# Tuning an antibody against antibiotic biosynthesis monooxygenase

The target is antibiotic biosynthesis monooxygenase from Paracoccaceae: MAHVMITHSVADFGTWQQAFVDALPMRQEAGEKSAQIFRDAGDPNTITGLFEWDSADRAKEYVTSARLRTAMEGAGVTSQPQVTFLDGA

The starting antibody Fv, numbered sequentially along each chain, is: VH: QVQLQQSGAEVKKPGESLKISCEASGYDFTGHLMGWVRQMPGKGLEWMGIIHPKNSGTRYSPPFQGQVTITADRSITTAYLEWSSLKASDTAMYYCARLIIWYNPNDKAPWGQGTLVTVSS VL: DIQMTQSPDSLAVSLGERATINCESSQTLYQSYIDKNNLAWYQQKPGQPPKLLISWASNRQSGVPDRFSGSGSGTSFTLTISSLQAEDVAVYYCQQNVHKSYTFGQGTRLEIK

Modelled complex:
């Protein structure tokens, strides 16, 4: 089990959120186990997700994939994501 | 054959409205972000804002928030930059550019040819 | 917001000599998950729109001459022209899109000495 934190900006939250919900089967197939989504308190179009994944290797394969890149562009992501892999304490 | 074709140069007076255009061809217009960049005479490049044409969602650079409006018309694959009331300080070259977040070696990062806007009394 | 600061503001270099342009960001551009820095270099020749030269700090785009190279990591980056040609007279800009905006440096004007 690996934990991943992803932060990026979006052009429109509602549109991004719908695309994110629609992509759940794709993420589950890739190894995602859970997702929590947060909006930055100072800029609500800056989004942070906390994810649990089967493994760090599967998460890295997904976050570097062309499939995710295409989905993010279509969802209106406006910045390169910042991705942090986290260990349990 | 990705091309961004901008509307022609404009000469305007302070207080007038203006809407300039950027017509995209050769790629999926709704699948990519479009940005507008200002270059004042003799100055550098300033990011003004971006639009996601699929849903018209926008983000503006703080100095431009409330100063201009960015829109898109998906039916003619065209983005727009609009002023409701021009100022002399709006005199500049304006470029549209397709924003690329995920570069690959063959990306040309297409830019329009520029639209010169001159605002003088 | 992130600040992108280039140095020098202008530079005069003799034909065939090395030109070096620096870019500093107020926050890191390093993306550890892909081991890359999201920093681009653009060239704007007189009377032309900007042209992408370098992506990911060091990746020369297709069709860009091999005398152009990019280096650096984190907050400090360099564009080098190993042997200046007359057609390299331009303004050069660094650019980032990691920190919620699409920010350019102020530009460095390169001229023939």
């Amino acid at each position: 089990m690996a934990h991943v934190m992803i932060t990026h900006s979006v052009a429109d939250f509602g549109t991004w959120q719908q695309a994110f919900v629609d992509a759940l089967p794709m993420r589950q197939e890739a190894g995602e186990k859970s997702a929590q989504i947060f909006r930055d308190a100072g800029d609500p179009n800056t989004i942070t997700g906390l994810f649990e994944w089967d493994s760090a290797d599967r998460a890295k394969e997904y976050v570097t994939s062309a499939r995710l890149r295409t989905a993010m562009e279509g969802a209106g992501v406006t910045s390169q994501p910042q991705v942090t892999f986290l260990d349990g304490a | 054959q990705v091309q961004l074709q901008q509307s022609g140069a404009e000469v305007k007076k302070p207080g007038e409205s203006l809407k300039i255009s950027c017509e995209a061809s050769g790629y999926d217009f709704t699948g990519h972000l479009m940005g507008w960049v200002r270059q004042m005479p003799g100055k550098g490049l300033e990011w003004m804002g971006i639009i996601h044409p699929k849903n018209s969602g926008t983000r503006y650079s703080p100095p431009f928030q409330g100063q201009v409006t960015i829109t898109a018309d998906r039916s003619i694959t065209t983005a727009y930059l609009e002023w409701s009331s021009l100022k002399a300080s709006d005199t500049a070259m304006y470029y549209c550019a397709r924003l690329i977040i995920w570069y690959n070696p063959n990306d040309k990062a297409p830019w329009g040819q520029g639209t010169l806007v001159t605002v003088s009394s | 917001d992130i600040q992108m600061t280039q140095s020098p503001d202008s530079l005069a270099v003799s034909l065939g000599e090395r030109a070096t342009i620096n870019c500093e960001s107020s926050q890191t551009l390093y993306q550890s998950y892909i081991d890359k820095n999201n920093l681009a270099w653009y060239q704007q020749k007189p009377g032309q729109p900007p042209k992408l030269l370098i992506s990911w700090a060091s990746n020369r785009q297709s069709g860009v001459p091999d005398r152009f190279s990019g280096s650096g990591s984190g907050t400090s980056f360099t564009l080098t022209i190993s042997s200046l040609q007359a057609e390299d007279v331009a303004v050069y800009y660094c650019q980032q899109n990691v920190h919620k905006s699409y920010t350019f440096g102020q530009g460095t004007r390169l001229e023939i000495k």

Every statement about binding here, like every structure, comes from prediction rather than measurement.

## Trial 1

Problem: What does heavy-chain L99->I + light-chain Q31->D + light-chain N38->Y do to the starting design, our reference?

Solution: Computed binding goes down, so the reference stays. Light-chain Y38 keeps contact with target Q80 and adds a hydrogen bond to the target's P81 backbone, while the other new residues remain peripheral. However, heavy-chain I101 loses target Q80, and light-chain Y33 loses target V63 and T64. The bulky new tyrosine may displace its neighbors.

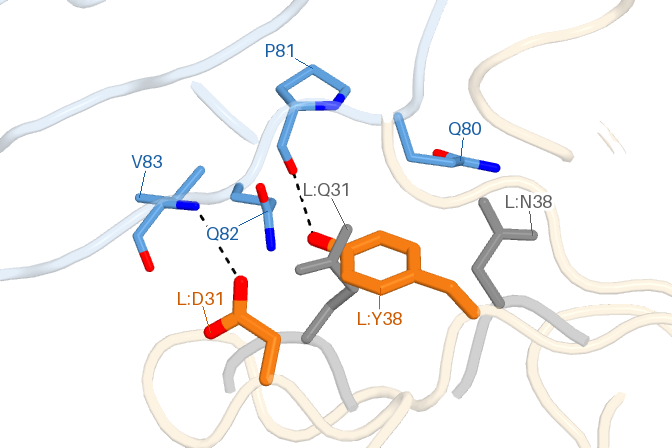
Light-chain Q31->D + N38->Y near target Q80 to V83, with old side chains gray, new ones orange and target residues blue. These views use one predicted model apiece and draw its polar contacts as dashes; a bond that most other predictions lack is treated as absent in the text.

## Trial 2

Problem: How does light-chain Q31->L fare alone?

Solution: It lowers computed binding and is dropped. Leucine rests against target Q80, which glutamine only grazed, but heavy-chain N55 loses its hydrogen bond to target T15. A new bond from heavy-chain H52 to the target's E73 backbone apparently fails to compensate.

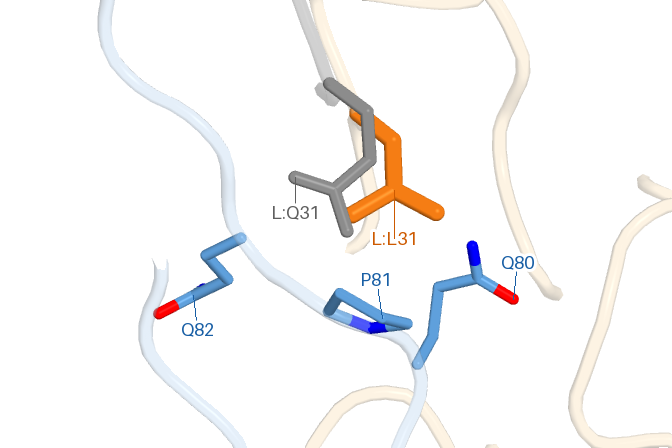
Light-chain Q31->L beside target Q80, P81 and Q82.

## Trial 3

Problem: What happens with heavy-chain G31->L?

Solution: Computed binding holds about level, and the reference stands. Glycine skims target E73 and G74, and leucine only skims E73, so the added hydrophobic bulk seems to find little to cover.

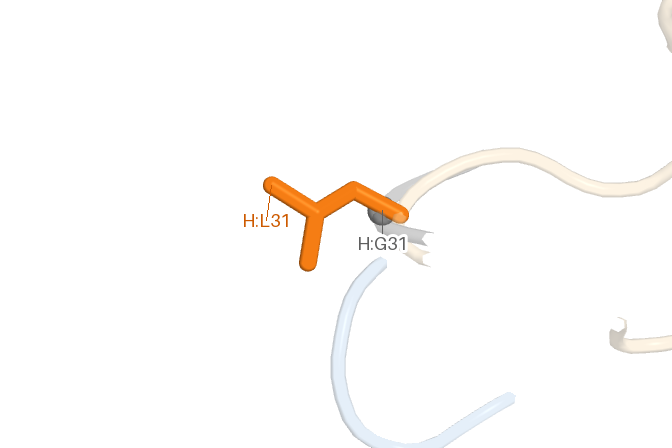
Heavy-chain G31->L, with no target residue near enough to draw.

## Trial 4

Problem: What is the effect of light-chain Y33->N?

Solution: Computed binding goes down sharply, so tyrosine stays. Its ring lies against target V63, T64, V83 and F85, and it hydrogen-bonds to target Q80. The variant cannot be placed reliably on the target. Small, polar asparagine probably cannot cover this largely hydrophobic patch.

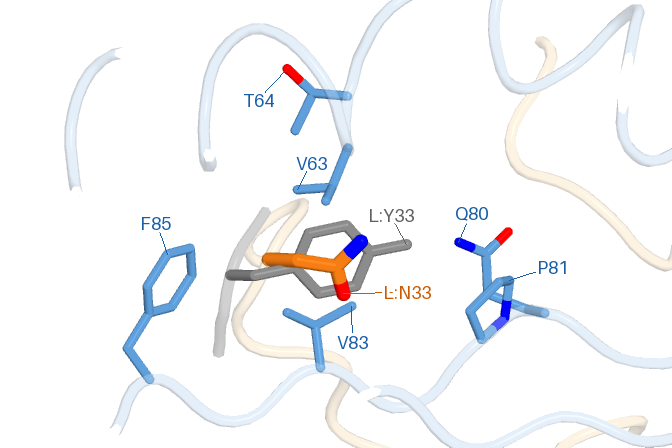
Light-chain Y33->N among target V63, T64, Q80, V83 and F85.

## Trial 5

Problem: Does heavy-chain L99->Q change anything?

Solution: Computed binding hardly moves, leaving the reference in place. Leucine only brushes target T78, and glutamine makes no lasting contact. Light-chain K100 gains a salt bridge to target D43, perhaps offsetting the contacts that light-chain W56 and V98 lose with target Q80 and Q82.

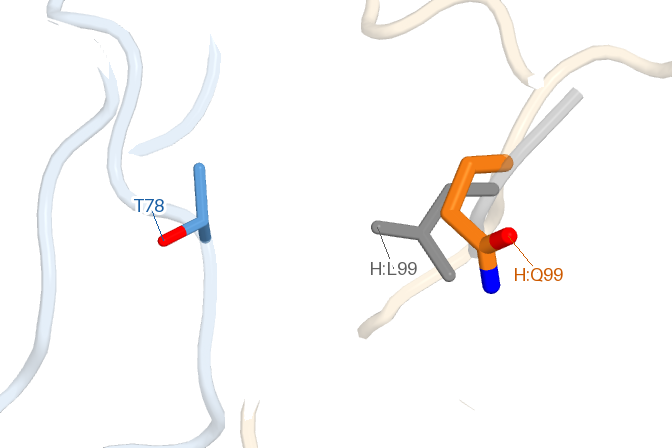
Heavy-chain L99->Q near target T78.

## Trial 6

Problem: What follows from heavy-chain L33->I + heavy-chain L99->Y + light-chain V98->E?

Solution: Computed binding falls steeply, and the set is discarded. In the reference, heavy-chain L33 sits against target T78, heavy-chain L99 grazes it, and light-chain V98 meets target Q80 and Q82. Crowding near T78 or an ill-placed charge could be responsible, but there is no dependable structure of the variant to check.

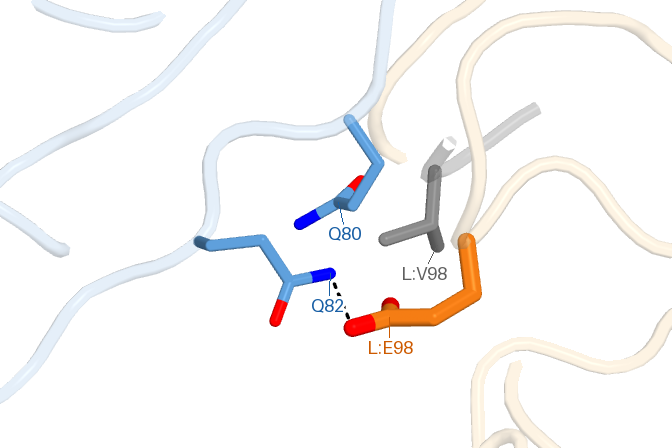
Light-chain V98->E beside target Q80 and Q82.

## Trial 7

Problem: How does the design respond to heavy-chain R59->K + heavy-chain W102->T + light-chain Y33->R?

Solution: Computed binding drops far below the reference, which stays. No trustworthy bound arrangement emerges. The set removes the tryptophan covering target R69, M72, E73, Q80 and P81, along with the tyrosine on the hydrophobic patch, and changes the salt-bridge partner of target D43. Losing so much aromatic surface is a likely cause.

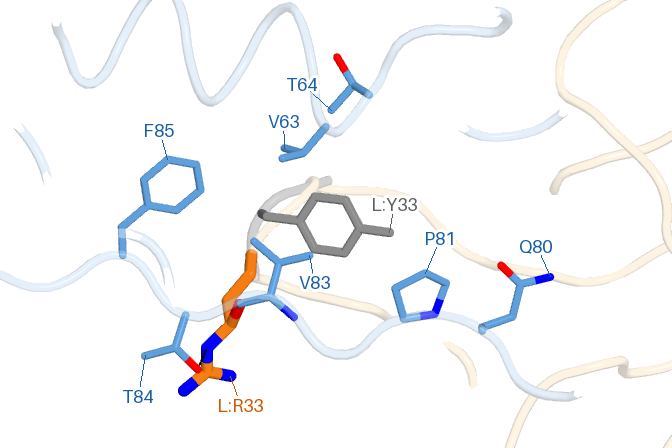
Light-chain Y33->R among target V63, T64, Q80, V83 and F85.

## Trial 8

Problem: Where does heavy-chain H52->S + heavy-chain T58->F take computed binding?

Solution: It goes down, and neither substitution is kept. Histidine hydrogen-bonds to the target's G74 backbone and lies on A75 and G76, whereas serine scarcely reaches that stretch. Phenylalanine, like threonine before it, only grazes target A11. Contacts also shift elsewhere, but the shortened side chain at heavy-chain 52 looks the likelier cost.

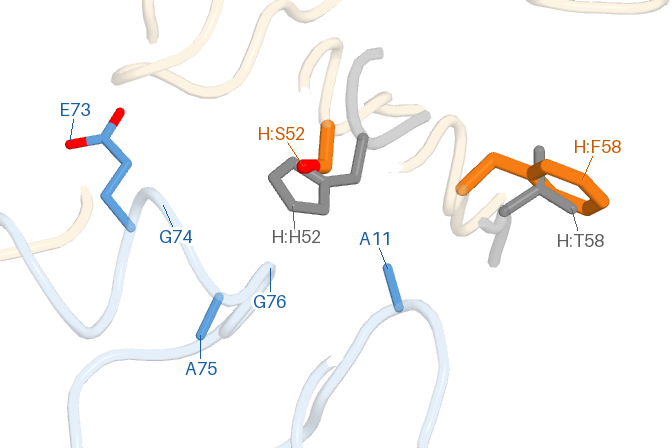
Heavy-chain H52->S + T58->F near target A11 and E73 to G76.

## Trial 9

Problem: What about heavy-chain H52->F?

Solution: Computed binding goes up, making this the new reference. Phenylalanine lies against target G74 and G76, where the absence of side chains plausibly lets a flat ring approach the backbone. Histidine's hydrogen bond disappears, but heavy-chain K54 now bonds to the target's G74 backbone instead. The gain comes despite light-chain W56 loosening from target Q80.

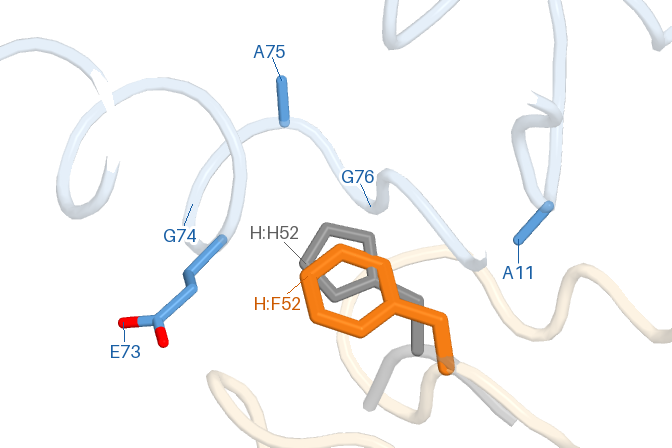
Heavy-chain H52->F beside target A11 and E73 to G76.

## Trial 10

Problem: What does heavy-chain L33->N + light-chain I34->E do?

Solution: The pair sends computed binding down and is set aside. Asparagine trades leucine's contact with target T78 for contact with G76 and a hydrogen bond to the V77 backbone. Glutamate trades isoleucine's contact with target T64 for a salt bridge to R69. Heavy-chain R59 also leaves target T78, and light-chain Y33 loses its bond to target Q80. The new polar interactions may not repay the cost of shedding water and losing hydrophobic contact.

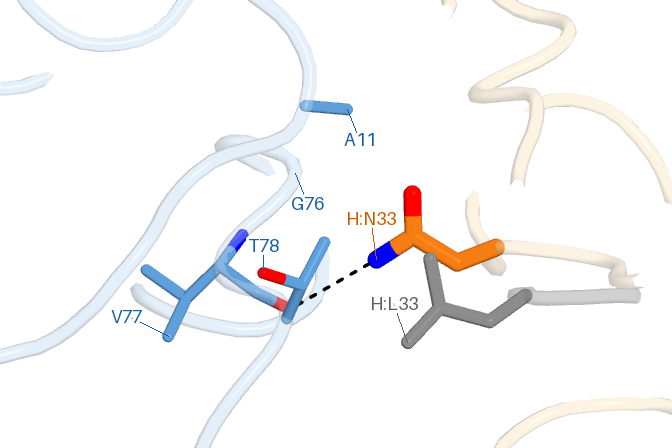
Heavy-chain L33->N near target A11, G76, V77 and T78.

## Trial 11

Problem: How does heavy-chain G31->H + light-chain W56->H compare with the reference?

Solution: Computed binding is lower, so the reference holds. Both histidines remain marginal, the heavy-chain one near target E73 and G74, the light-chain one near target Q80. Heavy-chain W102 exchanges target Q80 for V77, among other shifts, but the contacts do not clearly explain the decline.

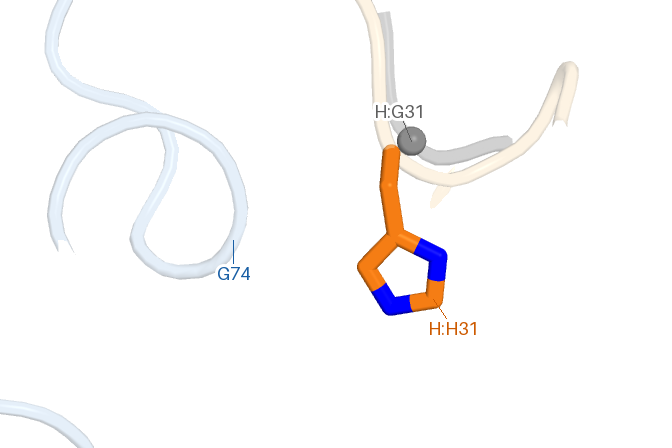
Heavy-chain G31->H near target G74.

## Trial 12

Problem: What comes of heavy-chain G57->M + light-chain Y33->F?

Solution: Computed binding plunges, and both are dropped. The variant has no reliable placement. Phenylalanine keeps the ring but lacks the hydroxyl that presumably bonds to target Q80, while methionine adds bulk where glycine just reaches target A11. Either could be responsible.

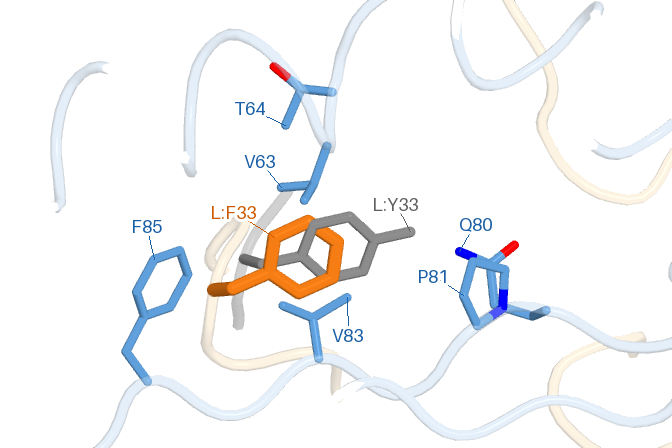
Light-chain Y33->F among target V63, T64, Q80, V83 and F85.

## Trial 13

Problem: What is the result of heavy-chain L33->V + heavy-chain F52->I + light-chain Y102->F?

Solution: A large fall in computed binding leaves the reference unchanged. Valine loses leucine's hold on target T78, and light-chain F102 cannot make tyrosine's hydrogen bond to that residue's backbone. Isoleucine touches target G76 and T78 rather than G74 and G76. Heavy-chain K54 and R59 also lose their bonds to target G74 and D43, suggesting a broadly disturbed fit.

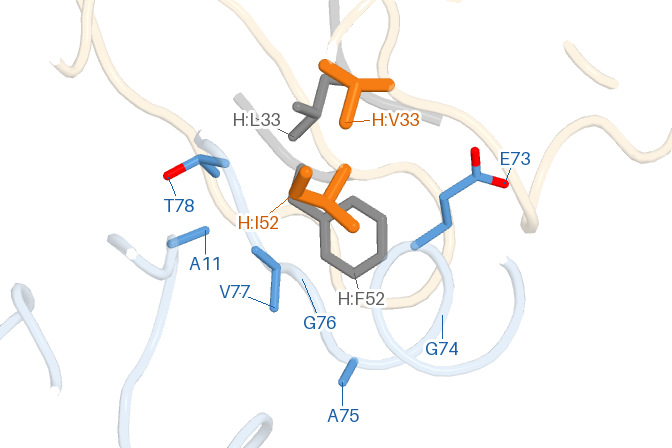
Heavy-chain F52->I + L33->V near target A11 and E73 to T78.

## Trial 14

Problem: How does heavy-chain W102->F + light-chain N38->D + light-chain V98->Y fare?

Solution: Computed binding rises, and all three enter the reference. Phenylalanine retains tryptophan's contacts with target R69, M72, E73 and P81 but gives up Q80, which light-chain D38 now meets more fully than asparagine did. Where valine grazed target Q82, tyrosine lies against it and hydrogen-bonds through both backbone and side chain.

Heavy-chain I101 and light-chain K100 gain hydrogen bonds to target Q80 and T46 respectively, though light-chain Y33 loses its bond to Q80. A better fit around the target's glutamines may explain the rise, but no single substitution can claim it.

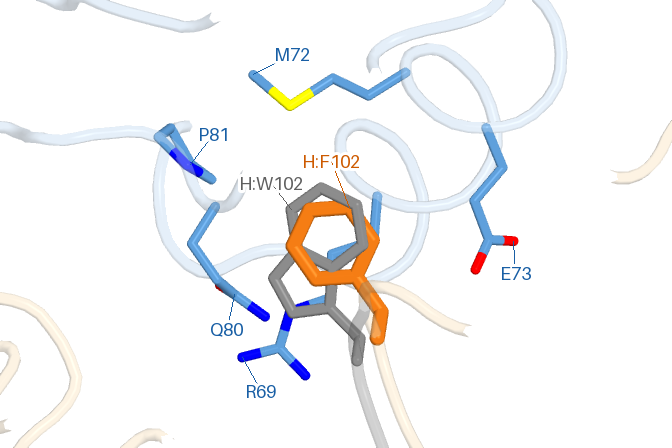
Heavy-chain W102->F among target R69, M72, E73, Q80 and P81.

## Trial 15

Problem: What happens with heavy-chain G57->A + heavy-chain F102->W + light-chain Y98->G?

Solution: Computed binding is essentially unchanged, so the set is not adopted. Alanine settles against target A11 and D12, and tryptophan adds contacts with target V77 and Q80. Glycine forms a backbone hydrogen bond with target Q80 but surrenders tyrosine's grip on Q82. The gains and losses seem to cancel.

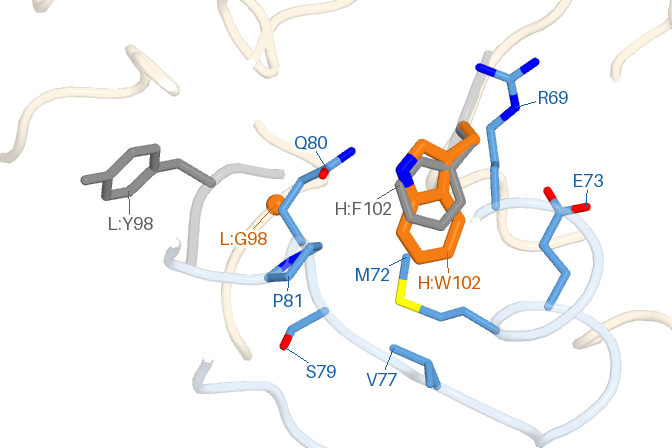
Heavy-chain F102->W + light-chain Y98->G with target R69, M72, E73, V77, Q80 and P81.

## Trial 16

Problem: What does heavy-chain N55->R + light-chain N97->S + light-chain Y102->A bring?

Solution: Computed binding goes down, and the reference remains. Arginine touches target T15 without asparagine's hydrogen bond, and alanine loses tyrosine's bond to the target's T78 backbone. Serine gains a backbone bond with target Q80, apparently too little to compensate, especially as light-chain Y98 and K100 also lose hydrogen bonds.

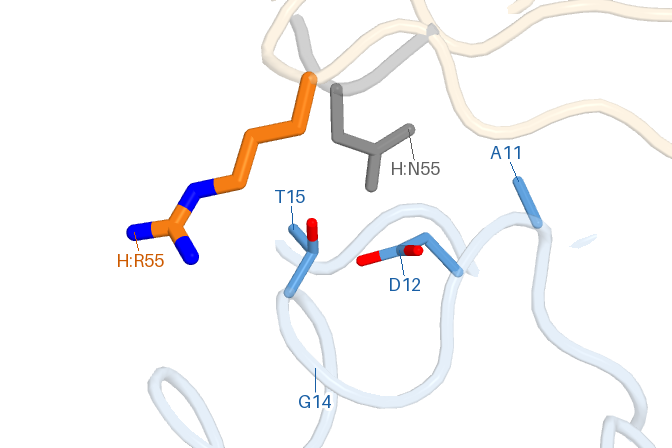
Heavy-chain N55->R near target A11, D12, G14 and T15.

## Trial 17

Problem: What is the effect of heavy-chain N55->S + light-chain Q31->L?

Solution: Computed binding goes up, and the pair joins the reference. Serine gives up asparagine's hydrogen bond to target T15 but fits against both D12 and T15. Leucine again rests on target Q80, while light-chain Y33 loses target T64. The same leucine lowered computed binding alone in trial 2, so the gain may come from serine, the pairing, or the changed surroundings of Q80.

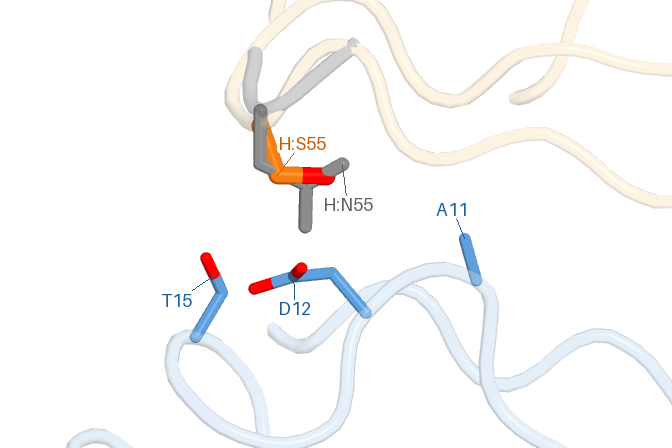
Heavy-chain N55->S beside target A11, D12 and T15.

## What this target wants

The best design overall comes from trial 17: VH: QVQLQQSGAEVKKPGESLKISCEASGYDFTGHLMGWVRQMPGKGLEWMGIIFPKSSGTRYSPPFQGQVTITADRSITTAYLEWSSLKASDTAMYYCARLIIFYNPNDKAPWGQGTLVTVSS VL: DIQMTQSPDSLAVSLGERATINCESSQTLYLSYIDKNDLAWYQQKPGQPPKLLISWASNRQSGVPDRFSGSGSGTSFTLTISSLQAEDVAVYYCQQNYHKSYTFGQGTRLEIK

It carries heavy-chain H52->F + N55->S + W102->F and light-chain Q31->L + N38->D + V98->Y. Its computed binding is far above that of the start, and its interface is confidently predicted.

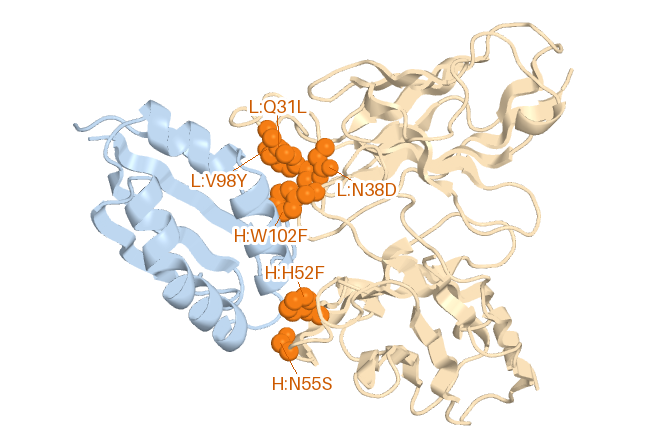
The whole final complex, with the target pale blue, the binder pale orange and side chains that differ from the start as orange spheres.

The predictions favor a binder that wraps the target's G74 to Q82 stretch. Heavy-chain 52 suits a flat, nonpolar ring over the glycines, with heavy-chain K54 supplying the hydrogen bond to the target backbone. Target T78 is held by hydrophobic heavy-chain L33 and I50, and by a hydrogen bond from light-chain Y102. Target Q80 and Q82 take a mix of close contact and hydrogen bonding from heavy-chain I101 and light-chain D38 and Y98, though those light-chain residues were only introduced in combination.

Around this core, the predictions favor tyrosine at light-chain 33 against target V63 and V83, and an aromatic at heavy-chain 102 against the target helix bearing R69, M72 and E73. The best design also places small, polar heavy-chain S55 beside target D12 and T15, and positive heavy-chain R59 and light-chain K100 beside target D43.

The clearest thing to avoid is replacing light-chain Y33 with a small polar residue. Sets that alter heavy-chain L33 or light-chain Y102, or remove the ring at heavy-chain 52, also lower computed binding. A new hydrogen bond or salt bridge is no guarantee of a predicted gain, so weigh it against the contacts lost across the whole interface.